# Shaping a nanobody against a pyridoxamine 5'-phosphate oxidase family protein

The target is a pyridoxamine 5'-phosphate oxidase family protein from Eubacteriales Family XIII. Incertae Sedis, possibly just one domain of it. Its binding site combines a helix, neighbouring strands and acidic loops.

Target sequence: MKEIINFLEQNKFGNLATSADGQPYVRPFEYGFKTDDGVFFYTSDDKAVYSQLQSNPKASFCATDENLTYVQLTGDVKFTDDKKYKDMMIQNSRNASKIYQSADNPQFKVFYMPHGHAMMHKHEGGYVCDENF

Starting nanobody: QVQLQESGGGLVQAGGSLRLSCAASGSISSNKNNGWYRQAPGKQRELVAAIFTKGDTFYANSVKGRFTISRDNAANTVYLQMNSLKPEDTAVYYCNVFEKLGSGRTGEYWGQGTQVTVSS

Predicted starting complex, target first:
């Protein structure tokens, strides 16, 4: 898990997949950070991704580097109202800071994967790791 | 009703140390996140340090290496050890608890704050 998280810290931008009513959706997305409670992301409550996660709280995130190495995270999601995670997100993401300005913004929502499946695949040399968290 | 009370603030010279305490009265779930925030005059309240349910910690970049958060669950108390204090650390410091009560229920509590003033 440590190598996967180090990759995500170096390659924070990827794509988040969601689904609602059997229809898949995907959009660019930013990895936030990891704690012992899980892997954290952010969104706004006025975005389609928020409504999709409310109706079906399952997601997959994929980030890729210039060498075509990629990491994929898959799991259920939960939202949290604990402002500490929102404050950490503001500190860890320039984009979140610019969009929401503070953790007090009511549209600013933080969600996380408390558990799931993580994998890393290198384009050459094959599969590196595949683990549950 | 849970009430949080900060103590340990005061006036200190730059380079000095203070230890803040936050004692909780009442019952708090062991499934909780504790934090210290600060607010300087004319600025937004900012997260300084946090300790999460399983013991992970977070520190704002401005205080990393100087501040240490710790928790005594038996005493229902969280601490902030502040070393190598700088004038820019001058603020009112607030403790915060967020608890998870089960069935999606939560509780959030704030202390009233303690003033820390660091003279140059």
């Amino acid at each position: 898990m440590k190598e996967i998280i180090n990759f995500l810290e170096q390659n924070k931008f990827g794509n988040l997949a969601t689904s609602a009513d059997g229809q898949p959706y995907v959009r660019p997305f930013e990895y936030g950070f990891k704690t012992d409670d899980g892997v954290f992301f952010y969104t706004s409550d006025d975005k389609a991704v928020y409504s999709q996660l409310q109706s079906n709280p399952k997601a997959s995130f994929c980030a890729t580097d210039e060498n075509l190495t990629y990491v994929q995270l898959t799991g259920d999601v939960k939202f949290t109202d604990d402002k500490k995670y929102k404050d950490m997100m503001i500190q860890n993401s320039r984009n979140a800071s610019k969009i929401y300005q503070s953790a007090d913004n009511p549209q600013f929502k933080v969600f996380y994967m408390p558990h799931g499946h993580a994998m890393m695949h290198k384009h050459e040399g094959g599969y590196v790791c595949d683990e549950n968290f | 009703q849970v009430q949080l009370q900060e103590s340990g603030g005061g006036l200190v010279q730059a380079g000095g140390s203070l230890r803040l305490s936050c004692a909780a009265s009442g019952s708090i779930s062991s499934n909780k996140n504790n934090g210290w925030y600060r607010q300087a005059p004319g600025k937004q309240r900012e997260l300084v340090a946090a300790i999460f349910t399983k013991g992970d910690t977070f520190y704002a970049n401005s205080v990393k290496g100087r501040f240490t958060i710790s928790r005594d669950n038996a005493a229902n108390t969280v601490y902030l050890q502040m070393n190598s204090l700088k004038p820019e650390d001058t603020a009112v410091y607030y403790c915060n608890v967020f608890e998870k009560l089960g069935s999606g229920r939560t509780g959030e509590y704030w202390g009233q704050g303690t003033q820390v003033t660091v003279s140059s």

Residues are numbered sequentially along each chain, not by an antibody scheme. Every structure and change in binding here is computed, and none is confirmed by measurement.

At the start, the binder's Y37, L47, A50 and N96 gather around the target's helical K84, with Y37 and L47 also reaching D87. Binder F52 lies against target Y85 and M88, and binder F58 against M88 and Q91. Along the loops, binder N33 hydrogen-bonds to target D82 and nearby Y85, binder F98 rests on D81 and D82, and binder K54 and D56 meet D36.

Each step makes substitutions in the parent, the best nanobody so far.

## The aromatic contacts and CDR1

What does F52→L + D56→L + F58→L do to the interaction? It is predicted to loosen it greatly, leaving no reliable placement for the nanobody. The variant gives up the rings covering the target's Y85, M88 and Q91, and the aspartate that hydrogen-bonds to the target's D36 backbone. Leucine offers neither a flat face nor a polar tip, but the loss cannot be assigned to one position.

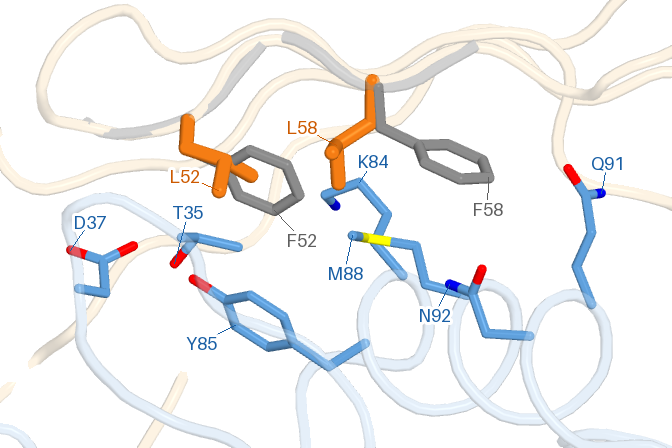
F58→L and F52→L laid onto the parent's pose near target Y85, M88 and Q91, with old side chains gray, new ones orange and target residues blue. Only one of the repeated predictions is pictured each time, with dashes for its possible hydrogen bonds; a bond that most other predictions lack is treated as absent in the text.

Is F98→L likely to hurt the interaction? Yes, badly, in the prediction, which yields no trustworthy complex. The binder's F98 lies against the target's D81 and D82. Leucine is also hydrophobic, so the result suggests that the ring's breadth and shape matter here.

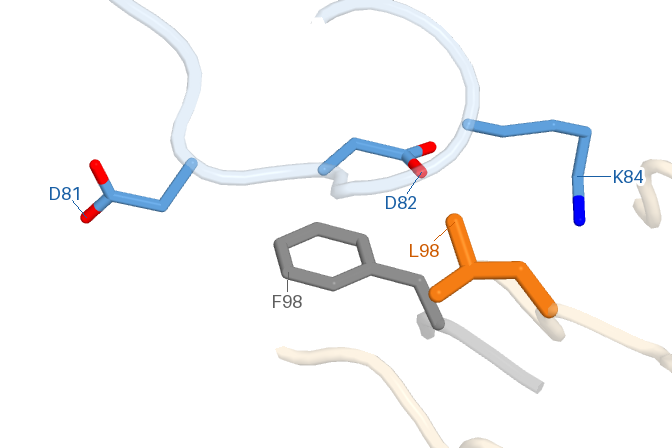
F98→L beside target D81, D82 and K84.

Does N33→F + N34→D + V97→I strengthen or weaken the complex? It is predicted to weaken it sharply, and the binding geometry becomes uncertain. Phenylalanine cannot make the hydrogen bonds from binder N33 to target D82 and Y85. That is a plausible cause, since binder N34 only grazes target K84 and V97 has no lasting contact, but it is not tested separately.

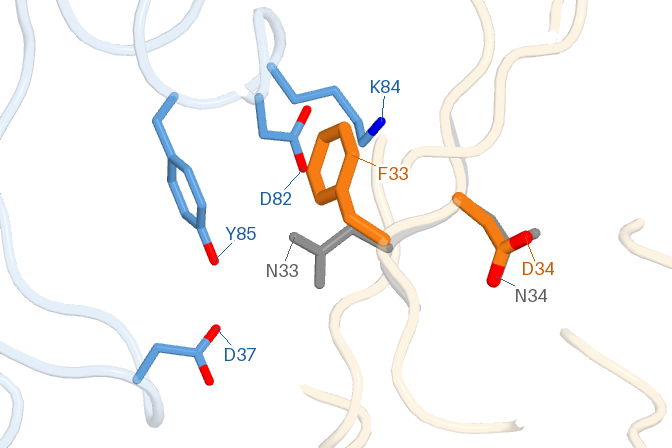
N33→F and N34→D laid onto the parent's pose near target D82, K84 and Y85.

## CDR2 along the helix

Is binding preserved in the F58→Y variant? It is predicted to be preserved and improved, and this becomes the parent. The ring stays against the target's M88, while tyrosine now hydrogen-bonds to Q91 and N92. Its hydroxyl seems well suited to these amides beside a hydrophobic patch. The binder's D56 also gains a backbone hydrogen bond to target D36.

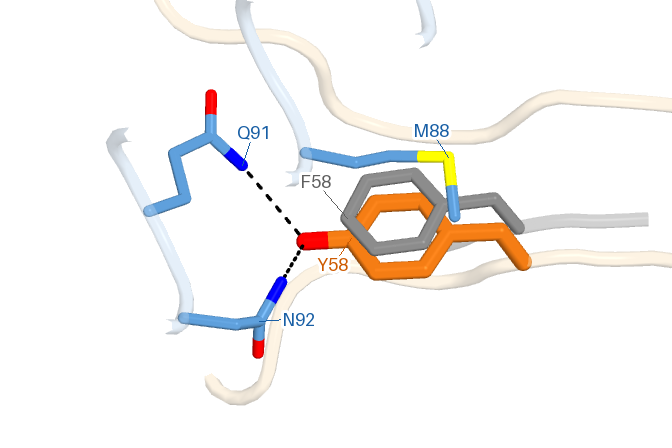
F58→Y beside target M88, Q91 and N92.

What does Y58→L do to the interaction? The modelled interaction loosens drastically, with no dependable pose. Leucine could in principle suit the target's M88, but it probably lacks the ring's reach, and it cannot hydrogen-bond to Q91 or N92.

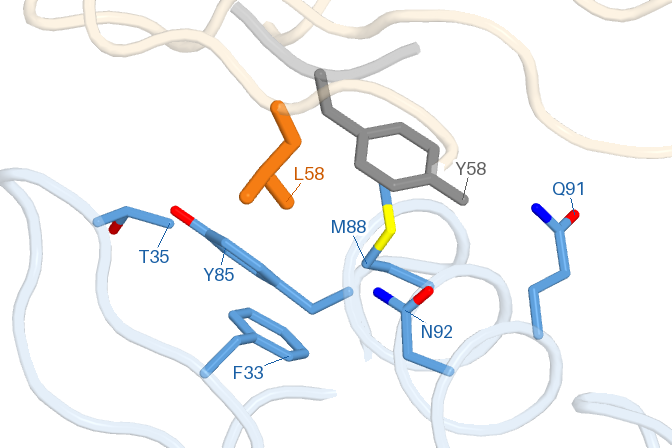
Y58→L beside target Y85, M88, Q91 and N92.

## Around the lysine and the acidic loops

Is N33→D + G35→N + D56→K likely to hurt? Yes, the predicted damage is large, and the nanobody has no clear docking position. Aspartate at binder 33 replaces a hydrogen-bond partner of target D82 with a like charge, and asparagine at 35 adds bulk near target K84. Lysine at 56 might complement target D36, but any benefit is hidden in the combination.

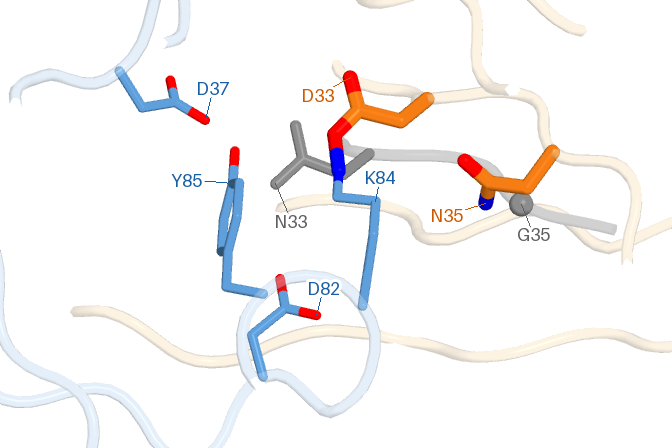
N33→D and G35→N near target D82, K84 and Y85.

Does G35→E + D56→H strengthen or weaken the complex? It is expected to weaken it severely, leaving the pose in doubt. The binder's G35 only brushes target K84, and glutamate may not fit there despite its complementary charge. Histidine removes the like-charge pairing of binder D56 with target D36, but may also disturb their hydrogen bonds.

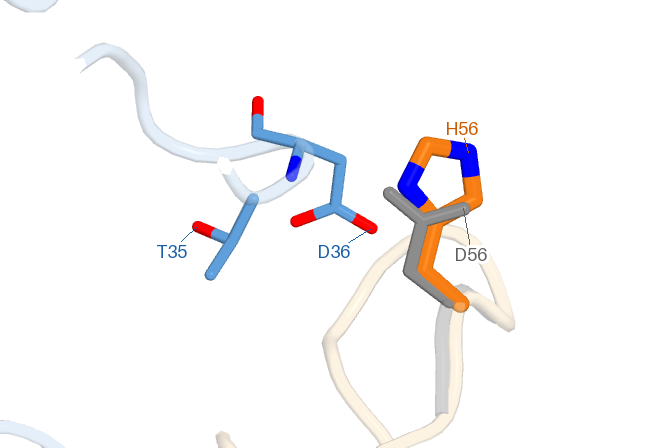
D56→H laid onto the parent's pose beside target T35 and D36.

## CDR2 and its neighbours

Is binding preserved with Y58→T? No, predicted binding is reduced, and the nanobody sits differently. In place of tyrosine's contacts with target M88, Q91 and N92, threonine hydrogen-bonds to target S97 and the backbone of Q101. A hydroxyl on so short a side chain apparently cannot hold the original arrangement.

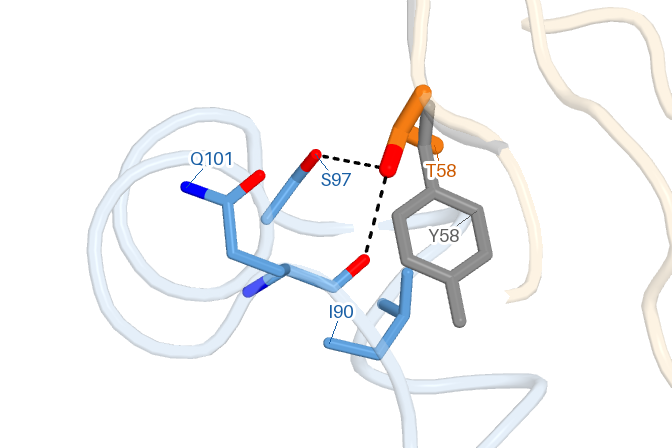
Y58→T with the old binder laid onto the new pose, near target I90, S97 and Q101.

What does F52→L do to the interaction? It is predicted to loosen it greatly, and no convincing complex emerges. In this parent, binder F52 spans the target's T35, Y85 and M88. The smaller leucine may fill that space poorly with the neighbouring residues as they stand.

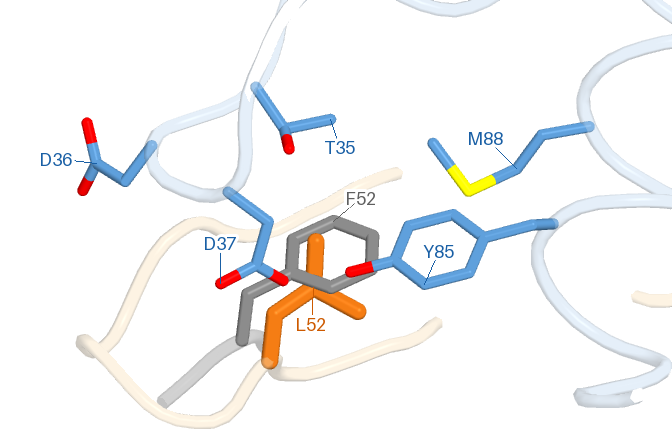
F52→L beside target T35, Y85 and M88.

Is A50→L + G55→P likely to hurt? Yes, the calculation points to a large loss and an unresolved pose. Binder A50 just skims target K84, where leucine could crowd the interface. Binder G55 makes a backbone hydrogen bond to target D36, and proline both restricts the backbone and lacks an amide hydrogen. Either could be responsible.

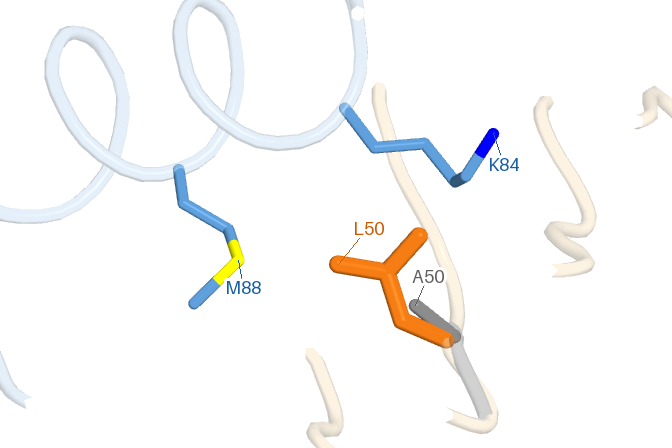
A50→L laid onto the parent's pose near target K84 and M88.

## CDR1 and the charged surface

Does N33→E strengthen or weaken the complex? It is predicted to weaken it heavily, with no reliable pose. Binder N33 hydrogen-bonds to target D82. Glutamate is longer, negative and a poor donor, so a small neutral amide appears to suit this spot better.

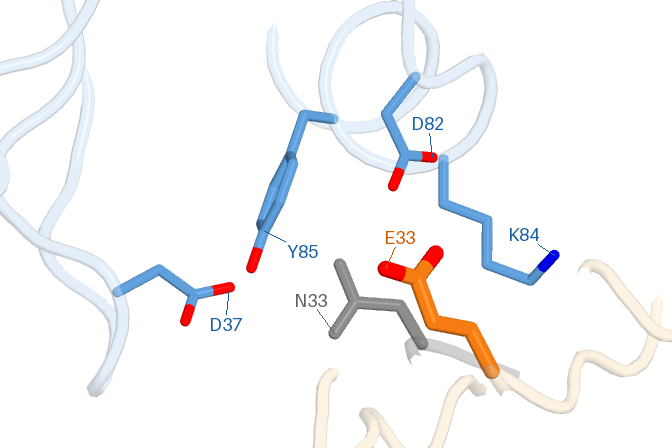
N33→E beside target D82, K84 and Y85.

Is binding preserved with G35→E + K54→R? No, predicted binding falls steeply and the placement is uncertain. Arginine keeps the charge of binder K54, which rests on target D36 and hydrogen-bonds to it through the backbone. That makes glutamate near target K84 the more natural suspect, though position 35 is never changed alone.

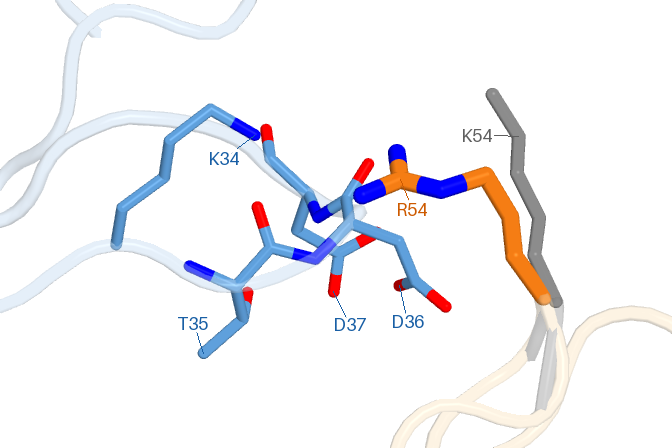
K54→R laid onto the parent's pose near target T35, D36 and D37.

What does N34→D do to the interaction? It tightens the modelled interaction, and the variant becomes the parent. Both residues make only glancing contact with target K84, so the contacts do not explain the gain. Longer-range attraction to the lysine is one possibility. The earlier loss with N33→F + N34→D + V97→I probably involves the other substitutions.

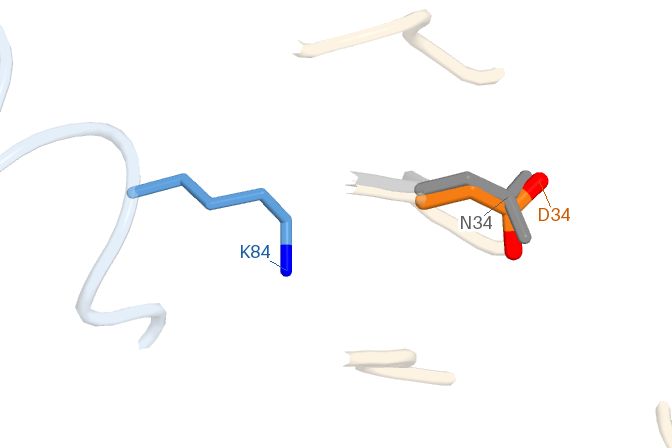
N34→D near target K84.

## The aromatic positions across the interface

Is Y58→F likely to hurt? Yes, it is predicted to weaken binding. Phenylalanine lies against target M88 and Q91 but gives up the hydrogen bonds to Q91 and N92, supporting a role for the hydroxyl in this parent.

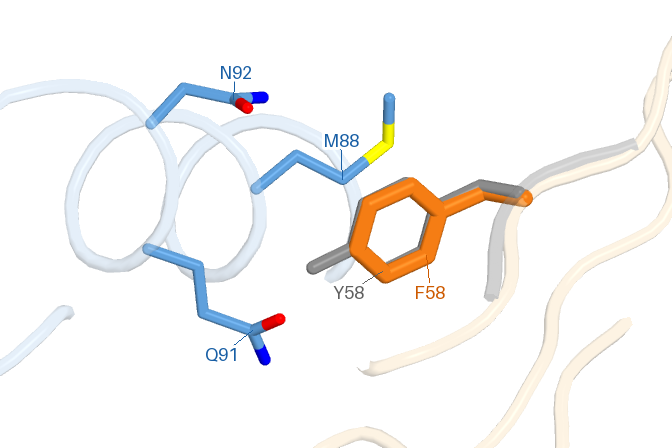
Y58→F beside target M88, Q91 and N92.

Does F98→Y strengthen or weaken the complex? Neither, by the prediction, so the parent stays. Tyrosine rests on target D81 and D82 as phenylalanine does, with no new hydrogen bond. Together with the leucine result, this suggests that the ring is what counts.

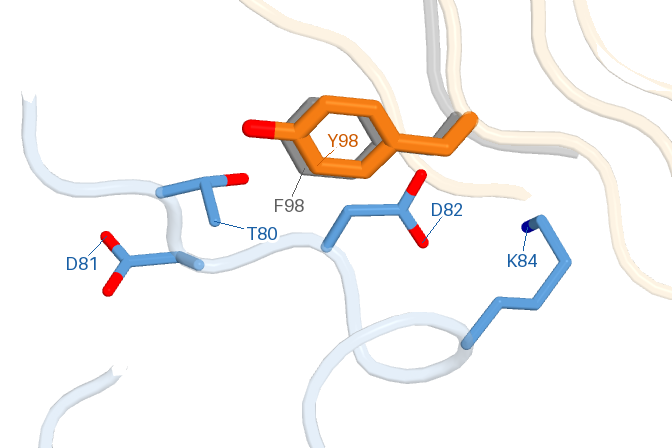
F98→Y beside target D81, D82 and K84.

Is binding preserved with F52→L + Y58→F + F98→Y? It is preserved and improved in the model, giving a new parent. Binder L52 meets target T35 and Y85, whereas F52 met Y85 and M88. Binder F58 covers M88 and Q91 without tyrosine's hydrogen bonds, and Y98 stays on D81 and D82.

Elsewhere, the backbones of binder Y59 and N61 gain hydrogen bonds to target Q91 as binder L47 loses its own. Binder N33 settles against target K84, and binder Y37 stops packing against target D87. Tried singly, two of these substitutions lower predicted binding and the third is neutral. A small collective resettling may explain the gain, although the F52→L comparison also differs at binder position 34.

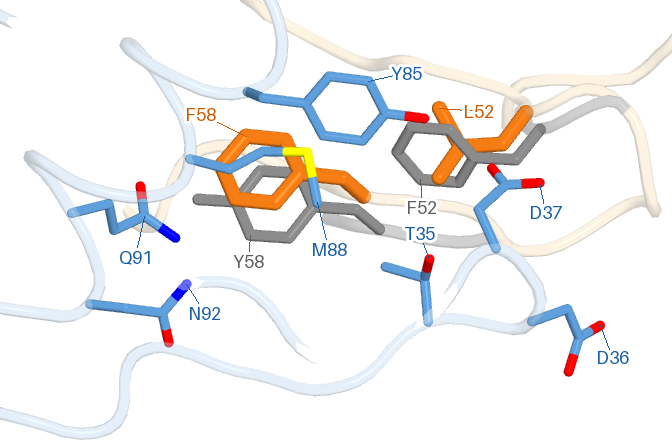
F52→L and Y58→F near target T35, Y85, M88 and Q91.

## The rim of the site

What does N31→D + T53→S do to the interaction? It is predicted to tighten it, and both substitutions are carried forward. Binder position 31 has no persistent target contact before or after, and position 53 only skirts target D37 either way. Binder K54 even loses a hydrogen bond to the target's D36 backbone, so the contacts leave this gain unexplained.

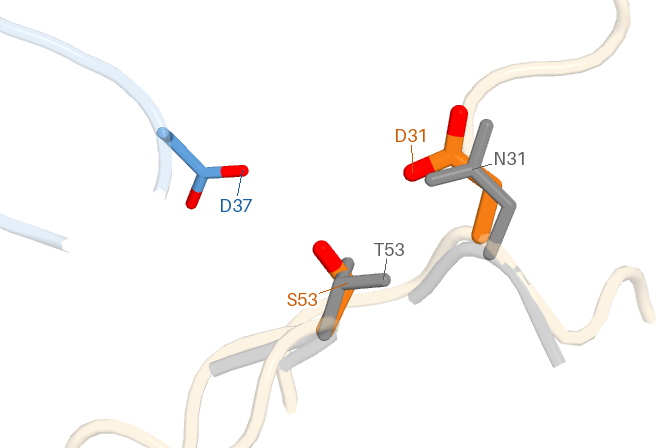
T53→S and N31→D, with target D37.

Is D34→S + S53→R likely to hurt? Yes, predicted binding declines, and the parent is kept. Arginine turns a marginal contact with target D37 into close packing and a salt bridge. Serine still grazes target K84, but without aspartate's charge. That loss, or the cost of accommodating arginine, may outweigh the new ion pair.

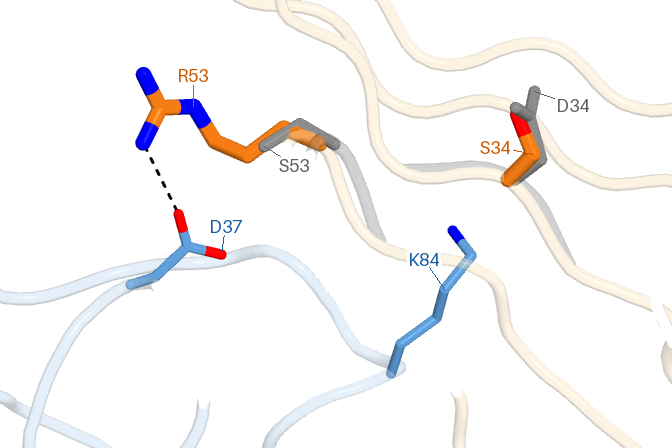
S53→R and D34→S near target D37 and K84.

## The whole interface

The best design carries N31→D + N34→D + F52→L + T53→S + F98→Y, with position 58 back at phenylalanine. Its predicted binding is far better than the starting nanobody's, and its interface is modelled with confidence.

Final nanobody: QVQLQESGGGLVQAGGSLRLSCAASGSISSDKNDGWYRQAPGKQRELVAAILSKGDTFYANSVKGRFTISRDNAANTVYLQMNSLKPEDTAVYYCNVYEKLGSGRTGEYWGQGTQVTVSS

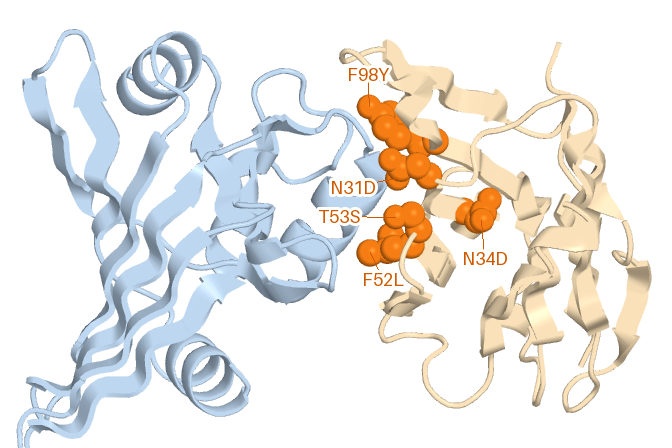
The final complex, with the target pale blue, the binder pale orange and side chains that differ from the start as orange spheres.

The predictions favor aromatic rings at binder 58, over target M88 and Q91, and at binder 98, over target D81 and D82. Position 52 takes a hydrophobic side chain against target T35 and Y85, chosen together with its partners: phenylalanine goes with Y58, while leucine succeeds only alongside F58 and Y98.

They also favor a neutral amide at binder 33, hydrogen-bonding to target D82 and Y85, and aspartate at 34 near target K84. Binder Y37, L47 and N96 hold the K84 and D87 patch, and Y59 and N61 engage Q91, though none of these is varied. Binder K54 and D56 remain against target D36.

The predictions argue against leucine at 58 or 98, threonine at 58 and glutamate at 33. Bulk at 35 or 50, proline at 55 and replacements at 54 or 56 deserve caution, although they fare poorly only in combinations and are never tested alone. Even beside this target's acidic loops, a new salt bridge does not guarantee better predicted binding.